# Substitutions in a nanobody against a Deinococcus phosphatase

The target is a probable 2-phosphosulfolactate phosphatase from Deinococcus.

Target sequence: MKLRVDLLPHGNYSDTVLVIDVLRATTTAVTYLERGAESLLLTSSPDVALSLKWQPGVHDDAGEAVRNEQYLLGGERGGLAIPGFDFGNSPQEASQQNFTGKTIIMNTTNGTAAAHIAAQSGSRVLLASLTNAHAAARRAKALAVEEIAIVCAGTDGRVGLEDVYAAGVIAEYLLALGELSVDDGARIALTLRRSAGNPLEALSSSQHGQTLEKLGLGEDVRYAAQVSESTLVPVMSEVQDIEGALRFVAAT

Starting nanobody, numbered sequentially rather than by an antibody scheme: QVQLVESGGGSVQAGGSLRLSCAASGVTSSITGMGWFRQAPGKQREFVAAIRVLDGETYYADSVKGRFTITRDNAKNTMYLQMDSLKPEDTAVYYCNAQTKLPNGWLEHYWGQGTQVTVSS

Predicted complex (target, then binder):
Amino acid sequence: MKLRVDLLPHGNYSDTVLVIDVLRATTTAVTYLERGAESLLLTSSPDVALSLKWQPGVHDDAGEAVRNEQYLLGGERGGLAIPGFDFGNSPQEASQQNFTGKTIIMNTTNGTAAAHIAAQSGSRVLLASLTNAHAAARRAKALAVEEIAIVCAGTDGRVGLEDVYAAGVIAEYLLALGELSVDDGARIALTLRRSAGNPLEALSSSQHGQTLEKLGLGEDVRYAAQVSESTLVPVMSEVQDIEGALRFVAAT
Amino acid sequence: QVQLVESGGGSVQAGGSLRLSCAASGVTSSITGMGWFRQAPGKQREFVAAIRVLDGETYYADSVKGRFTITRDNAKNTMYLQMDSLKPEDTAVYYCNAQTKLPNGWLEHYWGQGTQVTVSS
Repeated sequence: MKLRVDLLPHGNYSDTVLVIDVLRATTTAVTYLERGAESLLLTSSPDVALSLKWQPGVHDDAGEAVRNEQYLLGGERGGLAIPGFDFGNSPQEASQQNFTGKTIIMNTTNGTAAAHIAAQSGSRVLLASLTNAHAAARRAKALAVEEIAIVCAGTDGRVGLEDVYAAGVIAEYLLALGELSVDDGARIALTLRRSAGNPLEALSSSQHGQTLEKLGLGEDVRYAAQVSESTLVPVMSEVQDIEGALRFVAAT
Repeated sequence: QVQLVESGGGSVQAGGSLRLSCAASGVTSSITGMGWFRQAPGKQREFVAAIRVLDGETYYADSVKGRFTITRDNAKNTMYLQMDSLKPEDTAVYYCNAQTKLPNGWLEHYWGQGTQVTVSS
């Protein structure tokens, strides 16, 4: 069994993939499902996301446009909510809500794009963060045949320290579960994890963590630094019925 | 609690310019962001541009980058969209959007009625 860590998303994954965008998209995705969301739709663009909510072809008996009350739009550009969306991308704020009966349509700057890259060659895609790190590792080990790939989303095409740190934590769990040969990306992630013992310090010192602090979103950095408090793993569903979207459901 | 009124729509020849305005009234101190969407006949509504109140940061759809400029006058609670180098493909109804953030993190949306922009070749 091979363990591969890609510090940025590259397209060629044929087995099992763990996608990481720890600040904030994959942390938020775990939180939505923990708070009762039935599924997530990770969309390729804000336009795809908006078309599910405001399409003018759905009308009631009086001729009024009907909003799909089961869909909620969540996402961000530049760290803050997209105009027209129902919710931003804060996992701390999501952790205080009840999403029972809802499907969360997500679009984010980096994380949703990384998930689409991971899925394009027929791999099984899981979403991972620090908050589900142990459960994500166990699920990936159970599903993989020959290779587990950890795919870091990065930030605007650049390596993110926070994602690589989270990849190192997950790689440690995977190595504890059984024998794996590691690539250089995995060795880099493990080295970073071993040199940085405190998750909050690693996330807070990252460029993206500092950007979130400046935006007044520092509670999300603290929330995302919680390790293995969730047993919930978002798994790409076998049912994919919307073009431009990937459906994820909870597995425990 | 927030009302939005668009103005500045109209007809123009390709290569021309228009400036849209969106005036917000009511409980405007809670607005966290404003933006423009558009919808052409037979097409889905699409994002055009947005501006954040907190830091003034702007965001544009790829199809309008370099041609459209969003600005906001904080004192008047008015947002503007300067549309230059207009193309027939920009023909649409343009909608103003404003959002407020509730204490629980939810965003409450306000929409204008829309203003028609028509670009002839």

All structures and binding effects here are computed predictions, not experimental findings.

## Arg52 to Tyr, Tyr59 to Phe, Leu107 to Arg

In silico, these three substitutions should lower affinity. In the starting binder, Arg52 and Tyr59 of CDR2 touch the target's Arg77, Gly78 and Leu80, while Leu107 of CDR3 rests against its Ala81, Asp86 and Phe87. The variant cannot be placed reliably, so contacts cannot explain the loss. The starting design stays.

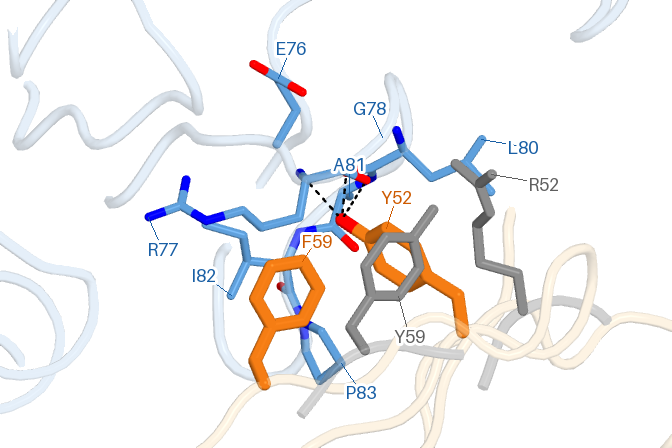
Arg52 to Tyr and Tyr59 to Phe, with old side chains gray, new ones orange, and target residues including Arg77, Gly78 and Leu80 blue. Here and below, any dashes link polar atoms that lie close in one sampled model; the discussion ignores those that don't recur across predictions.

## Arg52 to Gln, Asp55 to Glu, Leu107 to Phe

When you put these substitutions into the binder, predicted affinity rises. Gln52 trades arginine's hydrogen bond to the target's Gly78 backbone for bonds to the Arg77 and Ala81 backbones, and the longer Glu55 reaches target Leu80. Phe107 keeps leucine's contacts, including a backbone hydrogen bond with target Asp86, but offers a broader, aromatic surface. All three are carried forward, with the credit undivided.

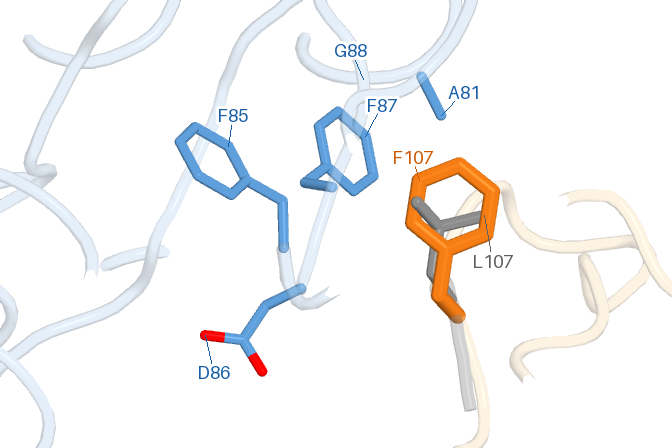
Leu107 to Phe, with target Ala81, Asp86 and Phe87.

## Leu54 to Asp, Glu57 to Arg

According to the prediction, this CDR2 pair makes the binder no better or worse at holding the target. Asp54 gives up leucine's contact with target Leu80, and position 57 only grazes target Arg77 whichever charge it carries. Both positions seem peripheral, and neither substitution is kept.

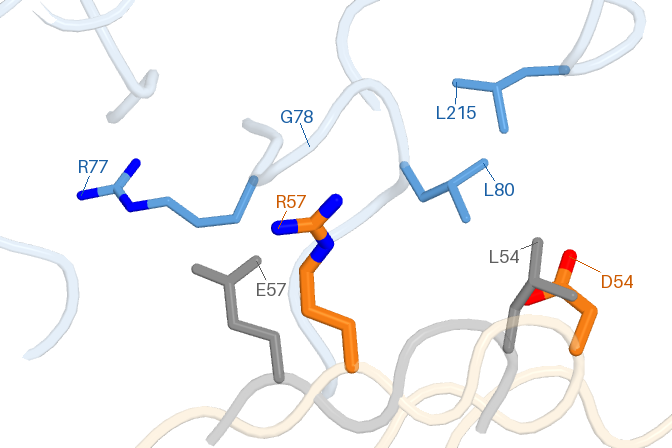
Leu54 to Asp and Glu57 to Arg, with target Arg77, Gly78 and Leu80.

## Thr32 to Val

This variant's predicted affinity probably stays level with the best design so far. Thr32, in CDR1, has no stable partner, whereas valine, with a methyl in place of the hydroxyl, meets target Ala81. That small contact apparently adds little, and threonine stays.

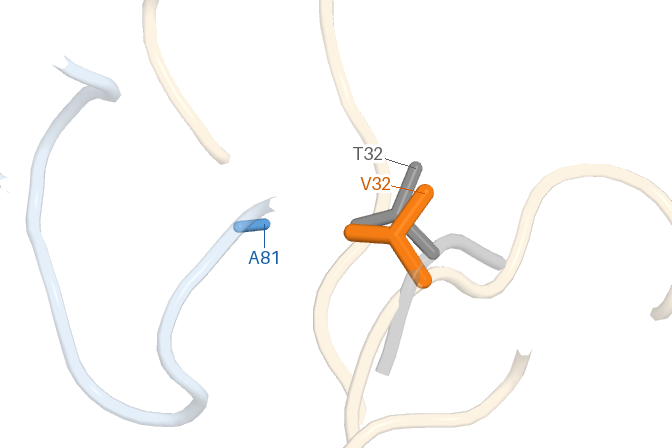
Thr32 to Val, with target Ala81.

## Gln52 to Arg, Asn104 to Ser, Phe107 to Leu

In silico, this combination should lower affinity. Arg52 still hydrogen bonds to the target's backbone but lacks glutamine's contact with Pro83. Ser104 preserves a backbone hydrogen bond to target Gln97, and Leu107 touches the same residues as phenylalanine. Reduced packing at 52 or 107 is a plausible cause, though neither is isolated. The variant is dropped.

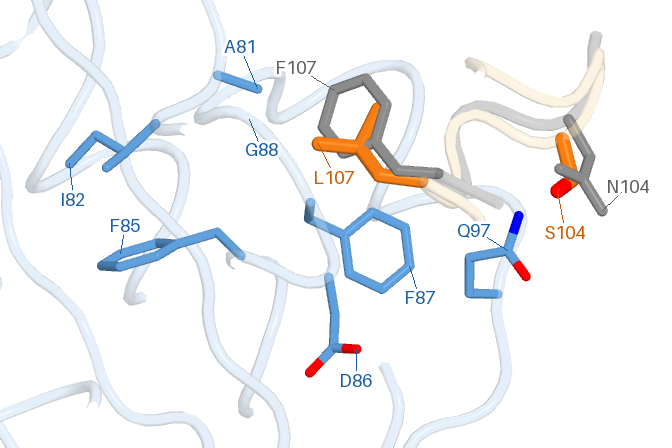
Phe107 to Leu and Asn104 to Ser, with target Asp86, Phe87 and Gln97.

## Trp106 to Leu

When you put leucine at 106, predicted affinity falls. The CDR3 tryptophan spans the target's Leu72, Asp86 and Phe87 and hydrogen bonds to its Gln97. Leucine, smaller and with no side-chain donor, reaches only Phe87, which likely explains the loss. Tryptophan stays.

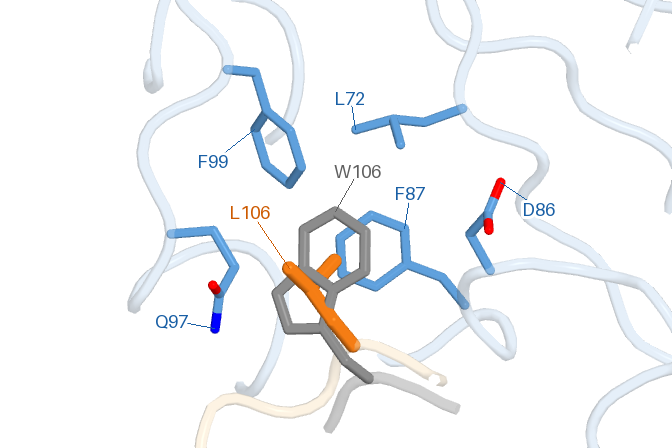
Trp106 to Leu, with target Leu72, Asp86, Phe87 and Gln97.

## Thr32 to Val, Asn104 to Thr

According to the prediction, this pair makes the binder better at holding the target. Val32 again meets target Ala81, and Thr104 keeps asparagine's backbone hydrogen bond to target Gln97. Since Val32 alone made no difference, the gain appears to need Thr104, by itself or with valine, although the contacts do not show why. Both are kept.

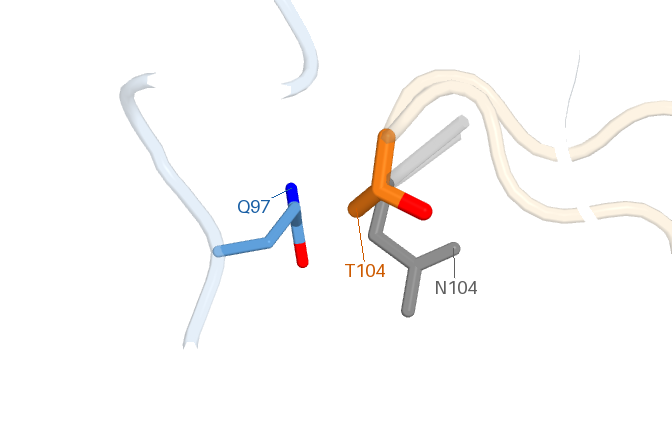
Asn104 to Thr, with target Gln97.

## Gln52 to Arg, Tyr59 to Asp

This variant's predicted affinity probably sinks far below the best design so far. Arg52 gains hydrogen bonds to the target's backbone, and Asp59 forms a salt bridge with target Arg77. However, both positions let go of target Pro83, tyrosine's contact with target Pro46 disappears, and the binder's Val32, Leu54 and Phe107 lose contacts too. The polar gains seem a poor exchange for that packing, and neither substitution is kept.

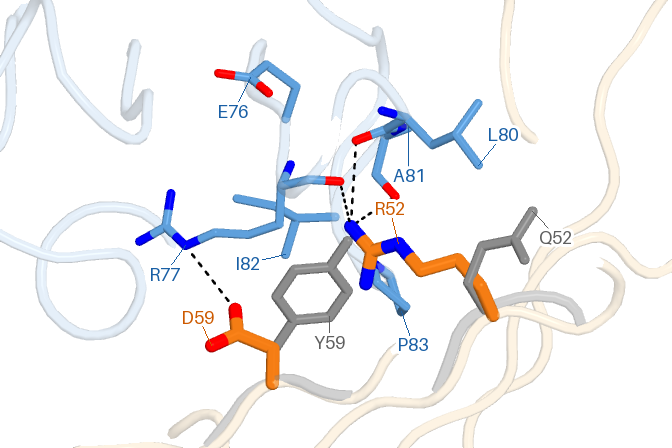
Gln52 to Arg and Tyr59 to Asp, with target Arg77, Leu80 and Pro83 and the old binder laid onto the new pose.

## Lys101 to Pro

In silico, proline at 101 should raise affinity. It removes lysine's salt bridge with target Glu93 and makes no lasting contact itself. Neighboring CDR3 residues also lose contacts, while binder Tyr59 gains one with target Asp47. These changes do not readily explain the gain, though proline's restricted backbone may favor a useful loop shape. Pro101 is carried forward.

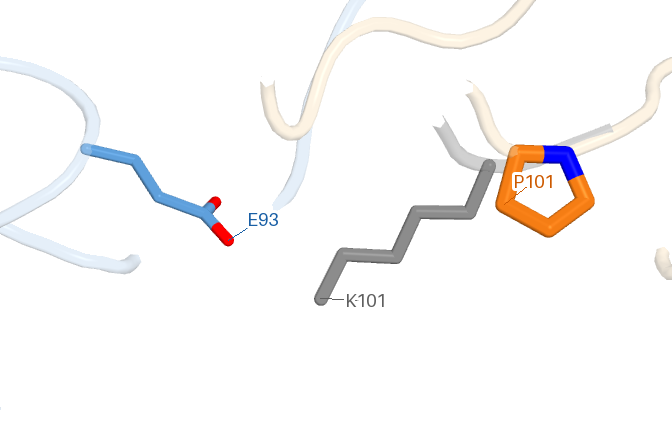
Lys101 to Pro, with target Glu93.

## Phe107 to Leu

When you put leucine back at 107 on its own, predicted affinity falls sharply. The backbone hydrogen bond with target Asp86 survives, but this time the contact with target Phe87 goes, and the binder's Val32, Phe47 and Gln52 lose packing as well. The aromatic ring may seat CDR3 more fully against this target loop. Phenylalanine stays.

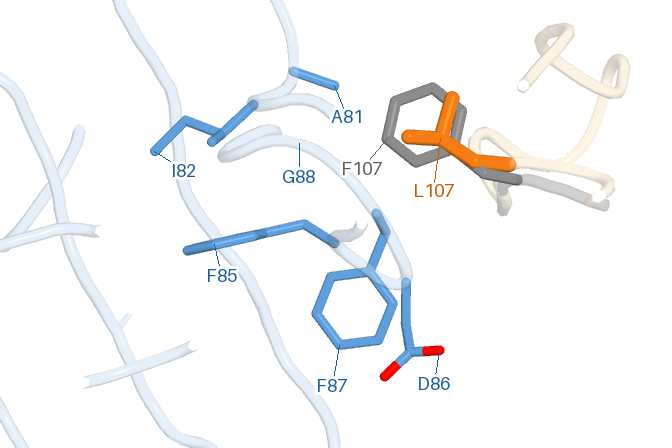
Phe107 to Leu, with target Ala81, Asp86 and Phe87.

## Tyr59 to Asn, Gln99 to Trp

According to the prediction, this pair makes the binder much worse at holding the target. Tyr59 had covered the target's Pro46, Asp47, Ile82 and Pro83, and Gln99 in CDR3 had hydrogen bonded to its Ile82 and Gly84 backbones. No dependable bound structure emerges, so the cause could be the lost tyrosine, tryptophan's bulk or both. Neither is kept.

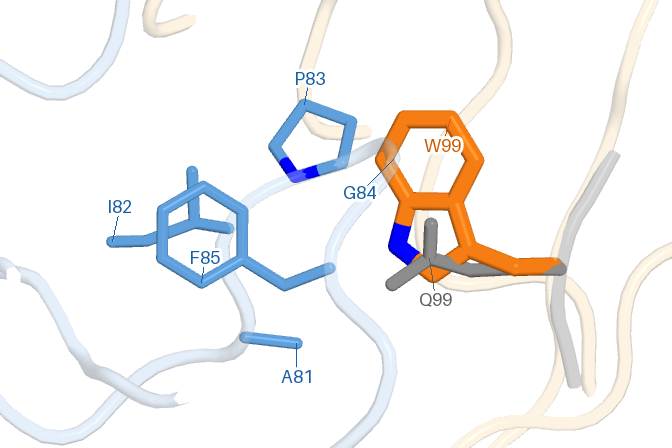
Gln99 to Trp, laid onto the earlier design's pose, with target Ile82, Pro83 and Gly84.

## Gln99 to Met, Gly105 to Leu

This variant's predicted affinity probably rises above the best design so far. Flexible, nonpolar Met99 gives up glutamine's hydrogen bonds and lies along the target from Ala81 to Gly84. Where Gly105 only brushed the surface, leucine reaches the target's Phe87, Glu93, Ala94, Gln97 and Phe99. Both plausibly bury more hydrophobic surface, but their effects cannot be separated. Both are carried forward.

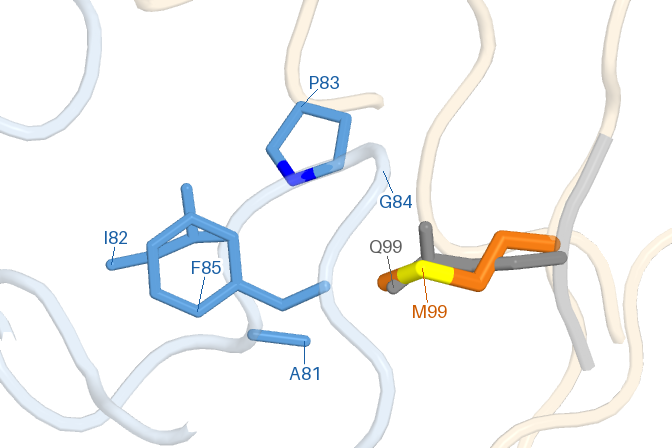
Gln99 to Met, with target Ala81 through Phe85.

## Phe107 to Asn

In silico, asparagine at 107 should lower affinity. It retains the backbone pairing with target Asp86 and adds a hydrogen bond to the target's Phe85 backbone. But the ring's packing across target Ala81 and Phe85 through Gly88 shrinks to Asp86 alone, again suggesting that coverage matters here. Phenylalanine stays.

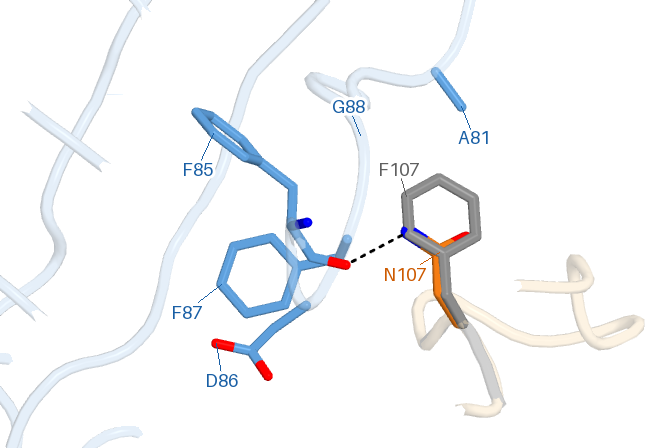
Phe107 to Asn, with target Ala81 and Phe85 through Gly88.

## Trp106 to Tyr

When you put tyrosine at 106, predicted affinity falls steeply. Tyrosine still touches the target's Asp86 and Phe87 but loses Leu72 and Gln97, hydrogen bond included. Leucine lost those partners too, so the site seems to need tryptophan's reach and ring NH beyond simple aromatic or hydrophobic character. Tryptophan stays.

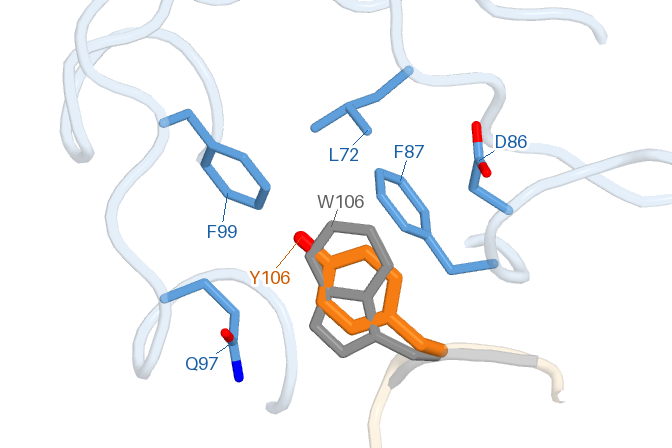
Trp106 to Tyr, with target Leu72, Asp86, Phe87 and Gln97.

## Ile51 to Leu

According to the prediction, leucine at 51 leaves the binder's hold about the same. Either isomer only skims target Pro83, so this CDR2 swap changes little at the interface. Isoleucine stays.

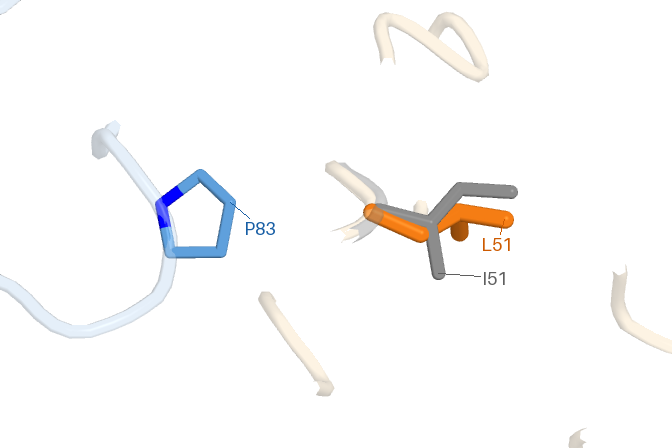
Ile51 to Leu, with target Pro83.

## Gly33 to Asp, Leu54 to Ile, Thr104 to Asp

This variant's predicted affinity probably sinks far below the best design so far. The binder adopts a different pose: position 33 in CDR1 grazes target Arg194 instead of Pro83, Ile54 loses target Leu80, and Asp104 finds no stable partner. The new carboxylates may be unwelcome beside the target's nonpolar Pro83 and acidic Glu93, but no single cause is isolated. None is kept.

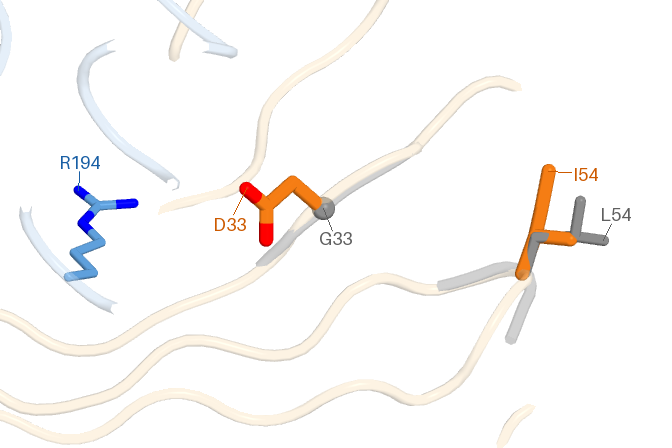
Gly33 to Asp and Leu54 to Ile, with target Arg194 and the old binder laid onto the new pose.

## The final design

The best design overall carries Thr32 to Val, Arg52 to Gln, Asp55 to Glu, Gln99 to Met, Lys101 to Pro, Asn104 to Thr, Gly105 to Leu and Leu107 to Phe. It is predicted to bind far better than the start, and its interface is modelled with confidence.

Final sequence: QVQLVESGGGSVQAGGSLRLSCAASGVTSSIVGMGWFRQAPGKQREFVAAIQVLEGETYYADSVKGRFTITRDNAKNTMYLQMDSLKPEDTAVYYCNAMTPLPTLWFEHYWGQGTQVTVSS

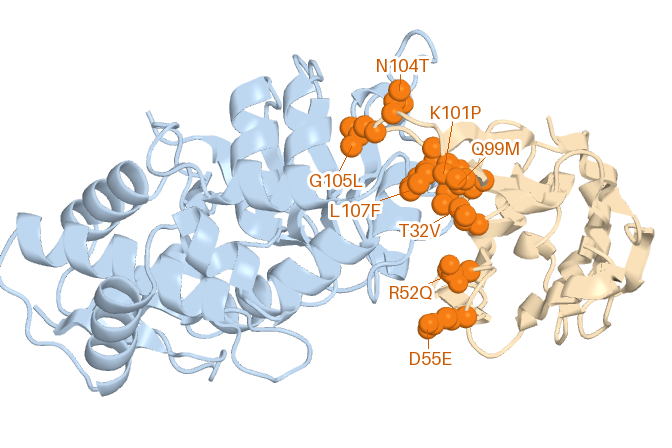
The final complex, with the target pale blue, the binder pale orange and side chains that differ from the start as orange spheres.

## What this target wants from a binder

The predictions favor broad, mostly nonpolar packing along the target's loop from Leu80 to Gly88. The clearest evidence is in the binder's CDR3: tryptophan at 106 reaches target Leu72 and Gln97, phenylalanine at 107 covers target Ala81 and Phe87, and proline at 101 helps without a steady contact. Hydrophobic Met99 and Leu105 are favored as a pair, as are Val32 and Thr104.

In CDR2, the favored designs place neutral Gln52 and aromatic Tyr59 around target Pro83, although these were only varied alongside other positions. The binder's framework residues Phe37, Arg45, Phe47 and Trp111 gather around target Trp54, but their importance is untested. Binder positions 51, 54 and 57 appear to tolerate some change.

The predictions disfavor smaller side chains at 106 or 107, combinations that replace Tyr59 or restore Arg52, and the combination that puts aspartates at 33 and 104. Where a variant gains a hydrogen bond or salt bridge at the cost of aromatic packing, they favor keeping the ring.